Biochemist: The target is a cupin domain-containing protein from Pseudomonas aeruginosa: FSTACYMVSMDDASEEFPTFAHPGTEFLHLLEGELIYRHGNQLYPMQAGDSLTFDGEVPHGPEKLVKVPIRLLSIMNYGAD

The starting nanobody, numbered sequentially, is: QVQLQESGGGLVQAGGSLRLSCAASGTSLNIIGAGWYRQAPGKERELVAGIFDNGYTNYADSVKGRFTISRDNAKNTVYLQMNSLKPEDTAVYYCAVLATPDRGSNDLRLYWGQGTQVTVSS

In silico complex, binder last:
Amino acid sequence: FSTACYMVSMDDASEEFPTFAHPGTEFLHLLEGELIYRHGNQLYPMQAGDSLTFDGEVPHGPEKLVKVPIRLLSIMNYGAD
Amino acid sequence: QVQLQESGGGLVQAGGSLRLSCAASGTSLNIIGAGWYRQAPGKERELVAGIFDNGYTNYADSVKGRFTISRDNAKNTVYLQMNSLKPEDTAVYYCAVLATPDRGSNDLRLYWGQGTQVTVSS
């Protein structure tokens, strides 16, 4: 198993964000701020305390930063291969 | 302190090729993922290609088989090889990287380049 843990910080609401895809699953937990998160064609509003778990192979990423600063815990599991 | 420098854009005839480069300056930068994005006039910015530190790549359907993303481990540089270019590929191309300041850090940040114009004439 391989697990990576990151703290993502975003301070500017006008930032454009890429969508990414990678093997494995991803867990997000929003610690501060509000955003709309895209996973494939689905949009998920998130506010502090909200979490998402999803398949990382589907393109994903922040769609819109609603209230900055954003502090987002990201845990990537590359799977038990 | 981290700066992205894009290069390789320009004017090219349809069917031609270009190679875009994106170099991150800054010692100790640990790139976790990188991508190329493009924005044509009147359109939304879209992902063109992405690459992760484990070698996984992904491509937009419109560029599969024509574009190749790669990275140079020694130079902390990301490339986009664009072959068989079409007028529809005309856009400003942007590099983006997700990186930590060093391998011991988990403070992941997003960096954008300023964009480089690609124009494909018929």
């Amino acid at each position: 198993f391989s697990t990576a843990c990151y703290m993502v910080s975003m301070d500017d609401a006008s930032e454009e964000f890429p969508t990414f895809a990678h093997p494995g699953t991803e867990f997000l937990h929003l610690l501060e701020g509000e955003l709309i998160y895209r996973h494939g064609n689905q949009l998920y509003p998130m506010q502090a305390g909200d979490s998402l778990t999803f398949d990382g192979e589907v393109p994903h990423g922040p769609e819109k930063l609603v209230k900055v600063p954003i502090r987002l815990l990201s845990i990537m599991n590359y799977g038990a291969d | 302190q981290v700066q992205l420098q894009e290069s390789g854009g320009g004017l090219v005839q349809a069917g031609g090729s270009l190679r875009l480069s994106c170099a991150a300056s800054g010692t100790s930068l640990n790139i976790i993922g990188a991508g190329w994005y493009r924005q044509a006039p009147g359109k939304e910015r879209e992902l063109v290609a992405g690459i992760f530190d484990n070698g996984y790549t992904n491509y937009a359907d419109s560029v599969k088989g024509r574009f190749t993303i790669s990275r140079d481990n020694a130079k902390n540089t990301v490339y986009l090889q664009m072959n068989s270019l079409k007028p529809e590929d005309t856009a400003v191309y942007y590099c983006a990287v997700l990186a930590t300041p060093d391998r011991g850090s988990n403070d992941l940040r997003l960096y954008w380049g300023q964009g480089t114009q690609v124009t494909v004439s018929s």

Structural biologist: All structures and binding outcomes here are computed, not measured.

Biochemist: The first candidate is L108I, in CDR3. The leucine rests against target Y6 and V8, and its backbone hydrogen-bonds with M7. What happens?

Structural biologist: Computed binding goes down sharply, and no reliable pose emerges. Branching nearer the backbone may fit this spot poorly.

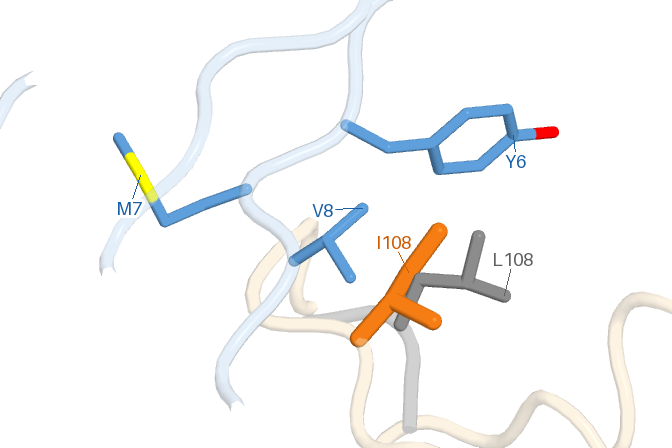
L108I beside target Y6, M7 and V8, with the old side chain gray, the new one orange and target residues blue. The close-ups each come from a single predicted structure, whose polar contacts are dashed; the text counts only contacts that most of the models share.

Biochemist: What about L98D, replacing a CDR3 leucine that leans on target F20?

Structural biologist: It is predicted to weaken binding, and the docking becomes uncertain. Burying a charge against a hydrophobic ring is probably costly.

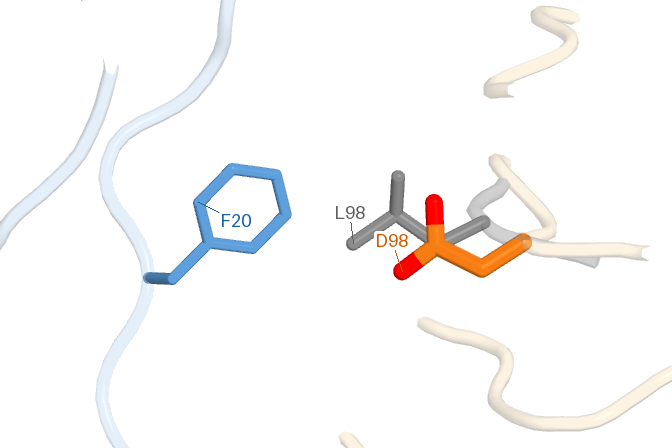
L98D with target F20.

Biochemist: D107 in CDR3 only grazes target M7 and S9. How does D107F fare?

Structural biologist: It is a far poorer predicted binder, without a dependable pose. That faint contact explains little, though a bulky ring might disturb the loop.

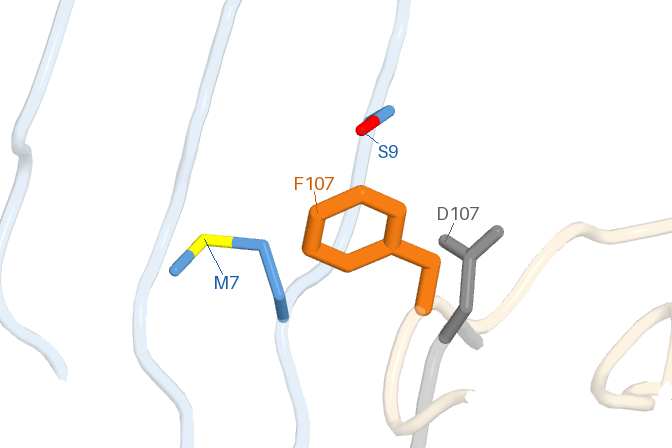
D107F with target M7 and S9.

Biochemist: Take G33H in CDR1 with N54W in CDR2. The glycine has no consistent contact, and the asparagine brushes target P23 and Y78.

Structural biologist: Computed binding goes up, making this the running best. H33 meets target F20, and W54 lies against Y78. In CDR3, D107 and the L108 backbone gain hydrogen bonds to target S9, while R109 forms a salt bridge with D11. The added rings plausibly cover exposed aromatic surface, but I can't divide the credit.

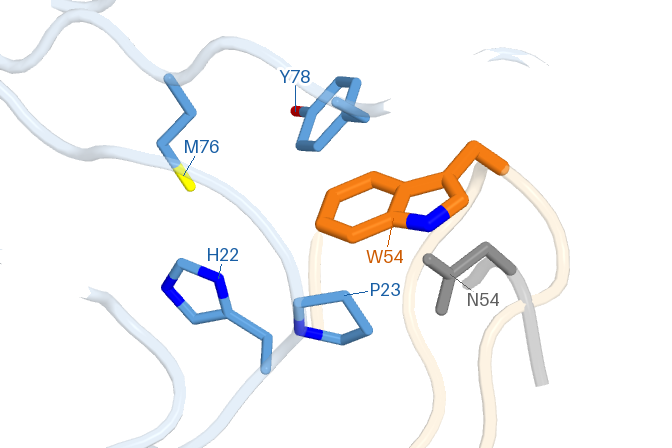
N54W with target H22, P23, M76 and Y78.

Biochemist: On that background, what about F52S and T100F? F52 in CDR2 contacts target H22, and T100 in CDR3 contacts Y6.

Structural biologist: The pair is computed to be strongly unfavorable and gives no trustworthy pose. Serine may leave a gap, or phenylalanine may crowd Y6.

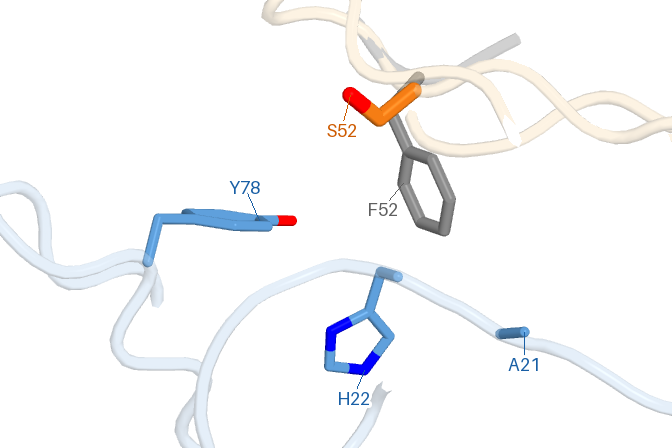
F52S with target A21, H22 and Y78.

Biochemist: And W54I with L108W? W54 covers target Y78, while L108 touches Y6 and V8 and pairs its backbone with M7 and S9.

Structural biologist: That comes out behind in the prediction. I54 still reaches Y78, and W108 keeps the leucine's contacts while also pressing on M7. But binder L98 loses F20, T100 loses Y6, and N106 loses its backbone bond with M7. The larger ring may displace CDR3, though W54I could contribute.

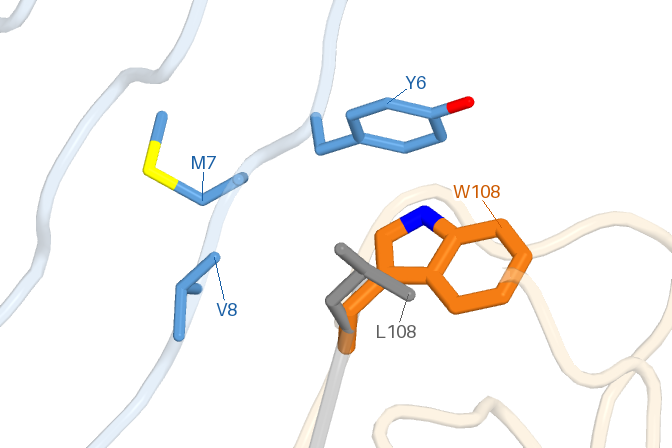
L108W with target Y6, M7 and V8.

Biochemist: Next is I32Y with R109P. I32 in CDR1 touches target Y6, and R109 lies along S9 and pairs with D11.

Structural biologist: Computed binding drops steeply, and the placement is unreliable. Proline removes the charge and constrains the backbone beside L108, which could matter, but the tyrosine may also be responsible.

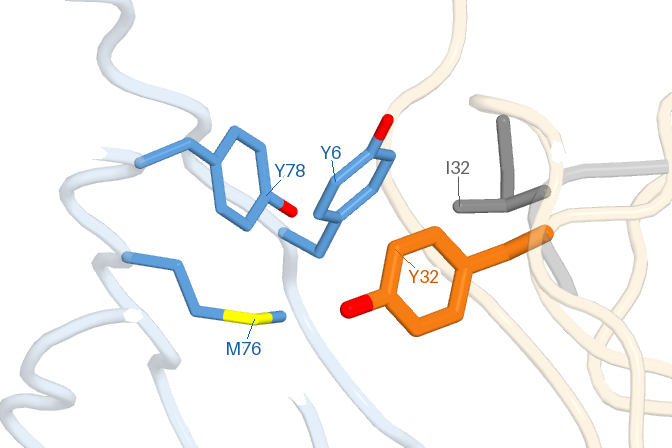
I32Y with target Y6, M76 and Y78.

Biochemist: How about W54V and D107A, where the tryptophan contacts target Y78 and the aspartate hydrogen-bonds to S9?

Structural biologist: They are predicted to weaken binding greatly, leaving no convincing pose. Both side chains shrink, so lost packing or the lost hydrogen bond could be the cause.

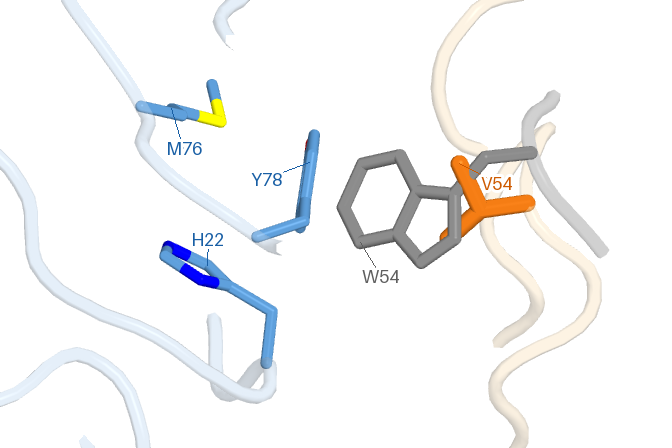
W54V with target H22, M76 and Y78.

Biochemist: Within CDR2, consider F52W and Y56N. Both old rings touch target H22, and Y56 also touches P23.

Structural biologist: Computed binding holds about level, so the running best stays. W52 spans target F20, H22 and M76 and hydrogen-bonds to the A21 backbone, while N56 keeps only P23. Binder N58 and N106 gain bonds to the backbones of A21 and C5, respectively, but T100 loses Y6. Gains and losses may cancel.

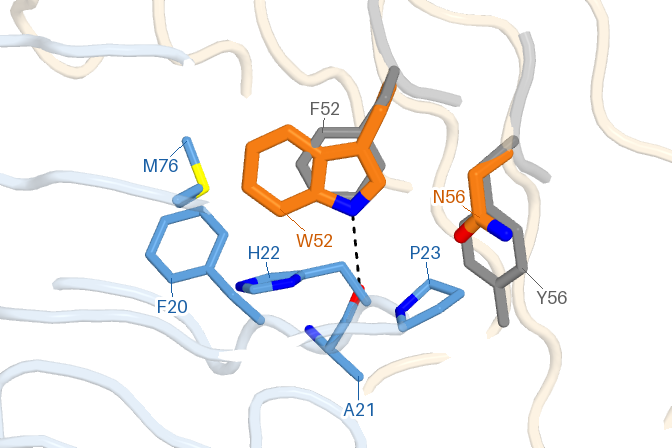
F52W and Y56N with target F20, A21, H22, P23 and M76.

Biochemist: What if L108I comes with R109Q? The old residues run along target Y6 to S9, with the arginine reaching D11.

Structural biologist: This is a poorer predicted binder. I108 keeps Y6, V8 and the M7 backbone bond but loses the one with S9. Q109 merely skims S9, with no salt bridge. Binder D107 and T100 lose their contacts too, although Y37 gains a bond to the T19 backbone. CDR3 seems to loosen, and L108I was already unfavorable alone.

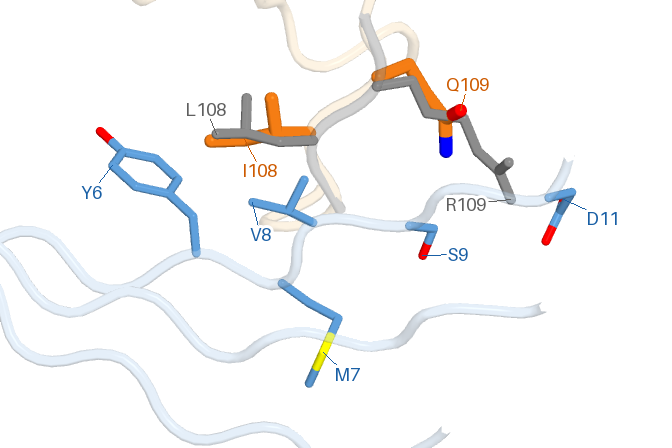
L108I and R109Q with target Y6, M7, V8, S9 and D11.

Biochemist: What does Y56F do alone, given that the tyrosine sits against target H22 and P23?

Structural biologist: The prediction is essentially unchanged, and we keep tyrosine. Phenylalanine makes the same contacts, suggesting the hydroxyl adds little.

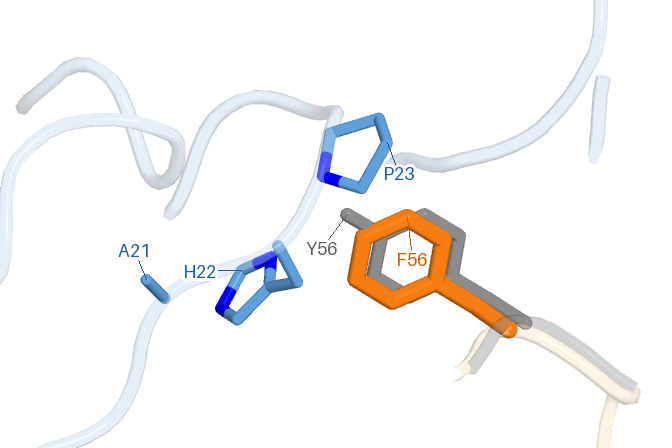
Y56F with target A21, H22 and P23.

Biochemist: Now I32Y with L98F, replacing side chains that touch target Y6 and F20, respectively?

Structural biologist: Computed binding goes down. Y32 adds target M76 and F98 adds V8, yet binder T100 loses Y6. The tyrosine may crowd that area, though neither swap is isolated.

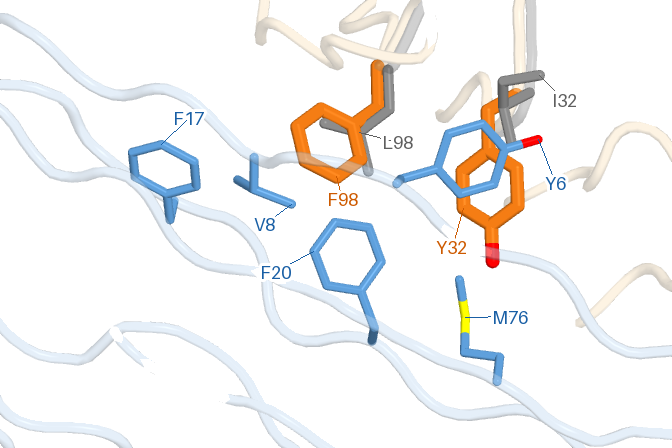
L98F and I32Y with target Y6, V8, F17, F20 and M76.

Biochemist: Then Y56D with L108P? Y56 rests on target H22 and P23, and L108 contacts Y6 and V8 and pairs with the M7 and S9 backbone.

Structural biologist: It comes out far behind in the prediction, with no credible pose. Proline lacks the amide hydrogen used in strand pairing, and aspartate trades ring packing for charge. Either could hurt.

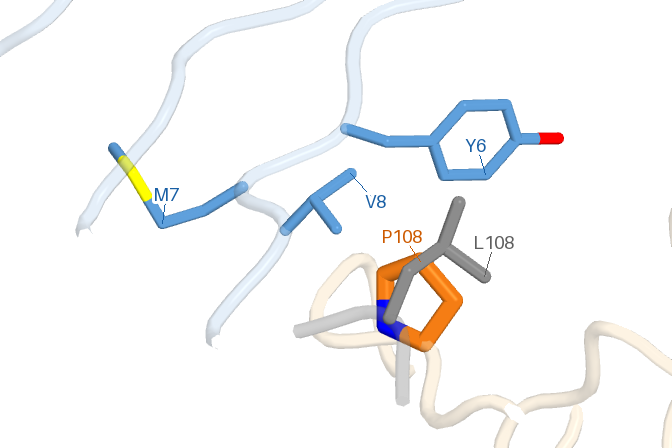
L108P with target Y6, M7 and V8.

Biochemist: Binder H33 leans on target F20. What about H33W?

Structural biologist: Computed binding barely moves, so histidine stays. W33 touches both P18 and F20, and binder W54 gains M76. There is apparently room for a larger ring, but no clear reward.

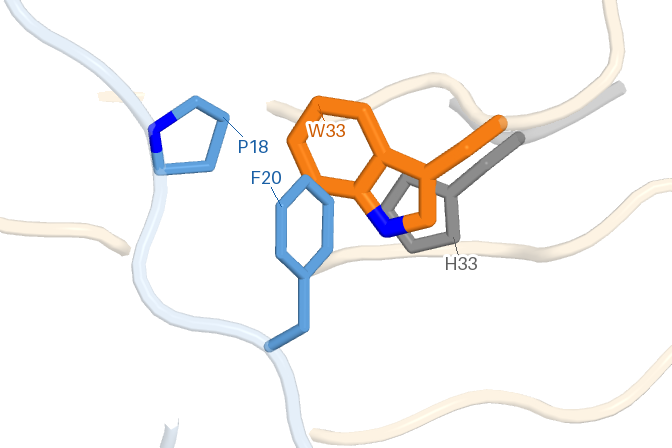
H33W with target P18 and F20.

Biochemist: L110 in CDR3 sits against target F17 and P18. How does L110A do?

Structural biologist: It is predicted to strengthen binding greatly and becomes the running best. Alanine keeps both contacts, while binder A96 and L98 now reach P18 and framework Y37 hydrogen-bonds to the T19 backbone. The smaller side chain probably lets this target loop settle closer.

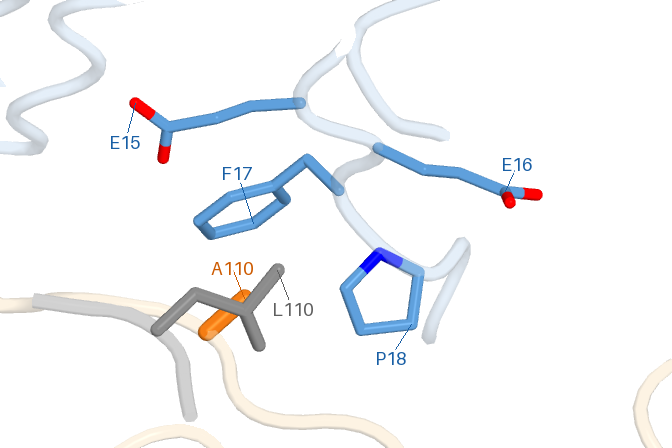
L110A with target E15, E16, F17 and P18.

Biochemist: With that alanine in place, what about D107Y, replacing the aspartate that bonds to target S9?

Structural biologist: It is computed to be unfavorable. Y107 lies against M7 instead of bonding to S9. Binder R109 leaves S9 too, though it also escapes the like charge of target R71. As with phenylalanine, a ring here may unsettle the loop.

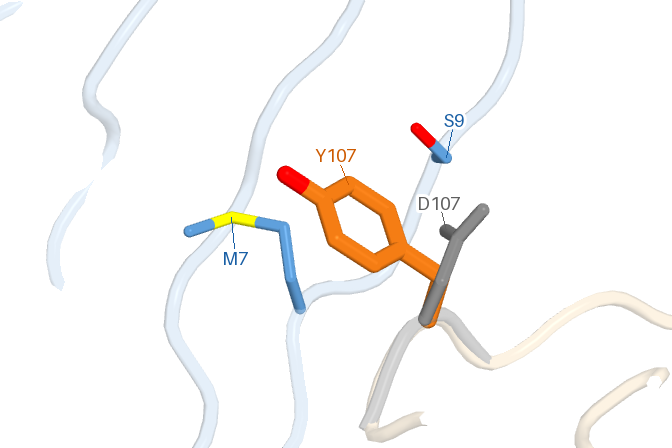
D107Y with target M7 and S9.

Biochemist: And Y56W with L98F? Y56 now touches only target P23, and L98 touches F17, P18 and F20.

Structural biologist: The pair comes out ahead in the prediction and is kept. W56 spreads over A21, H22 and P23, while F98 holds F17 and F20 but not P18. Binder F52 gains M76 and L108 gains F17, although D107 loses its S9 bond. Broader aromatic packing may explain the gain. L98F also appeared in a poorer candidate, so I can't credit it separately.

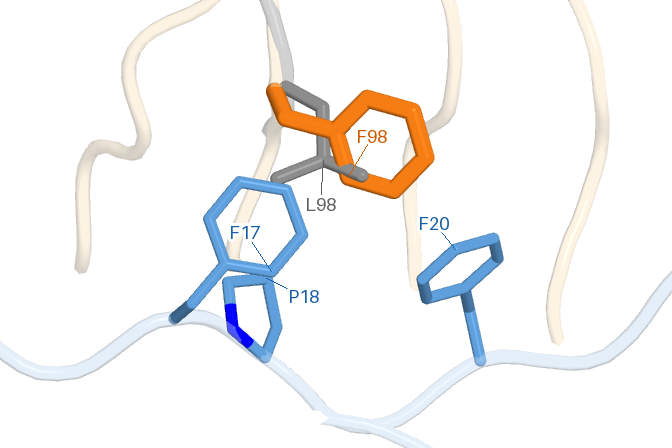
L98F with target F17, P18 and F20.

Biochemist: Which design is best overall?

Structural biologist: That one, carrying G33H, N54W, Y56W, L98F and L110A. It is a far better predicted binder than the start, with a confidently modelled interface: QVQLQESGGGLVQAGGSLRLSCAASGTSLNIIHAGWYRQAPGKERELVAGIFDWGWTNYADSVKGRFTISRDNAKNTVYLQMNSLKPEDTAVYYCAVFATPDRGSNDLRAYWGQGTQVTVSS

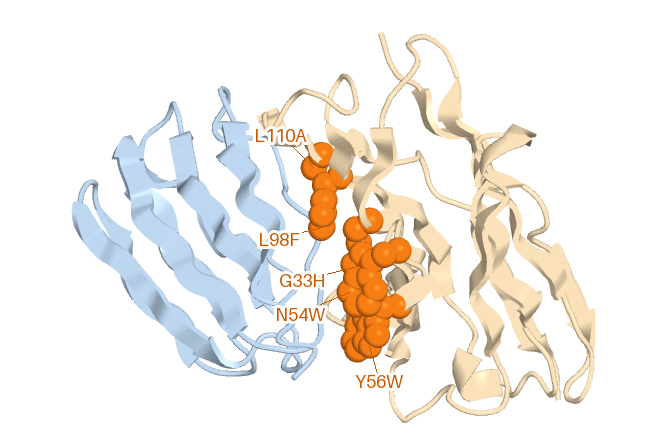
The final complex, with the target pale blue, the binder pale orange and side chains that differ from the start as orange spheres.

Biochemist: So what does this target want from a binder?

Structural biologist: The predictions favor backbone pairing with target M7 and S9, through binder N106 and L108, with leucine at 108 against Y6 and V8. Binder I32 and T100 also flank Y6, and R109 supplies a positive charge for D11.

Along the target loop from E16 to P23, they favor hydrophobic and aromatic packing: binder H33 and F98 at F20, F52 at H22, and tryptophans at 54 and 56 covering P23, with W54 reaching Y78. Position 110 should be small beside P18, as alanine gives the clearest single-swap gain. The framework contributes through Y37 and W112 at P18 and the R45 salt bridge with E16.

They disfavor aspartate at binder position 98, aromatic rings at 107 and isoleucine at 108. Proline at 108 or 109 and tyrosine at 32 also look risky, though they appear only in paired swaps. Extra contacts alone do not assure better predicted binding, especially when CDR3 loses its hold on the target strand.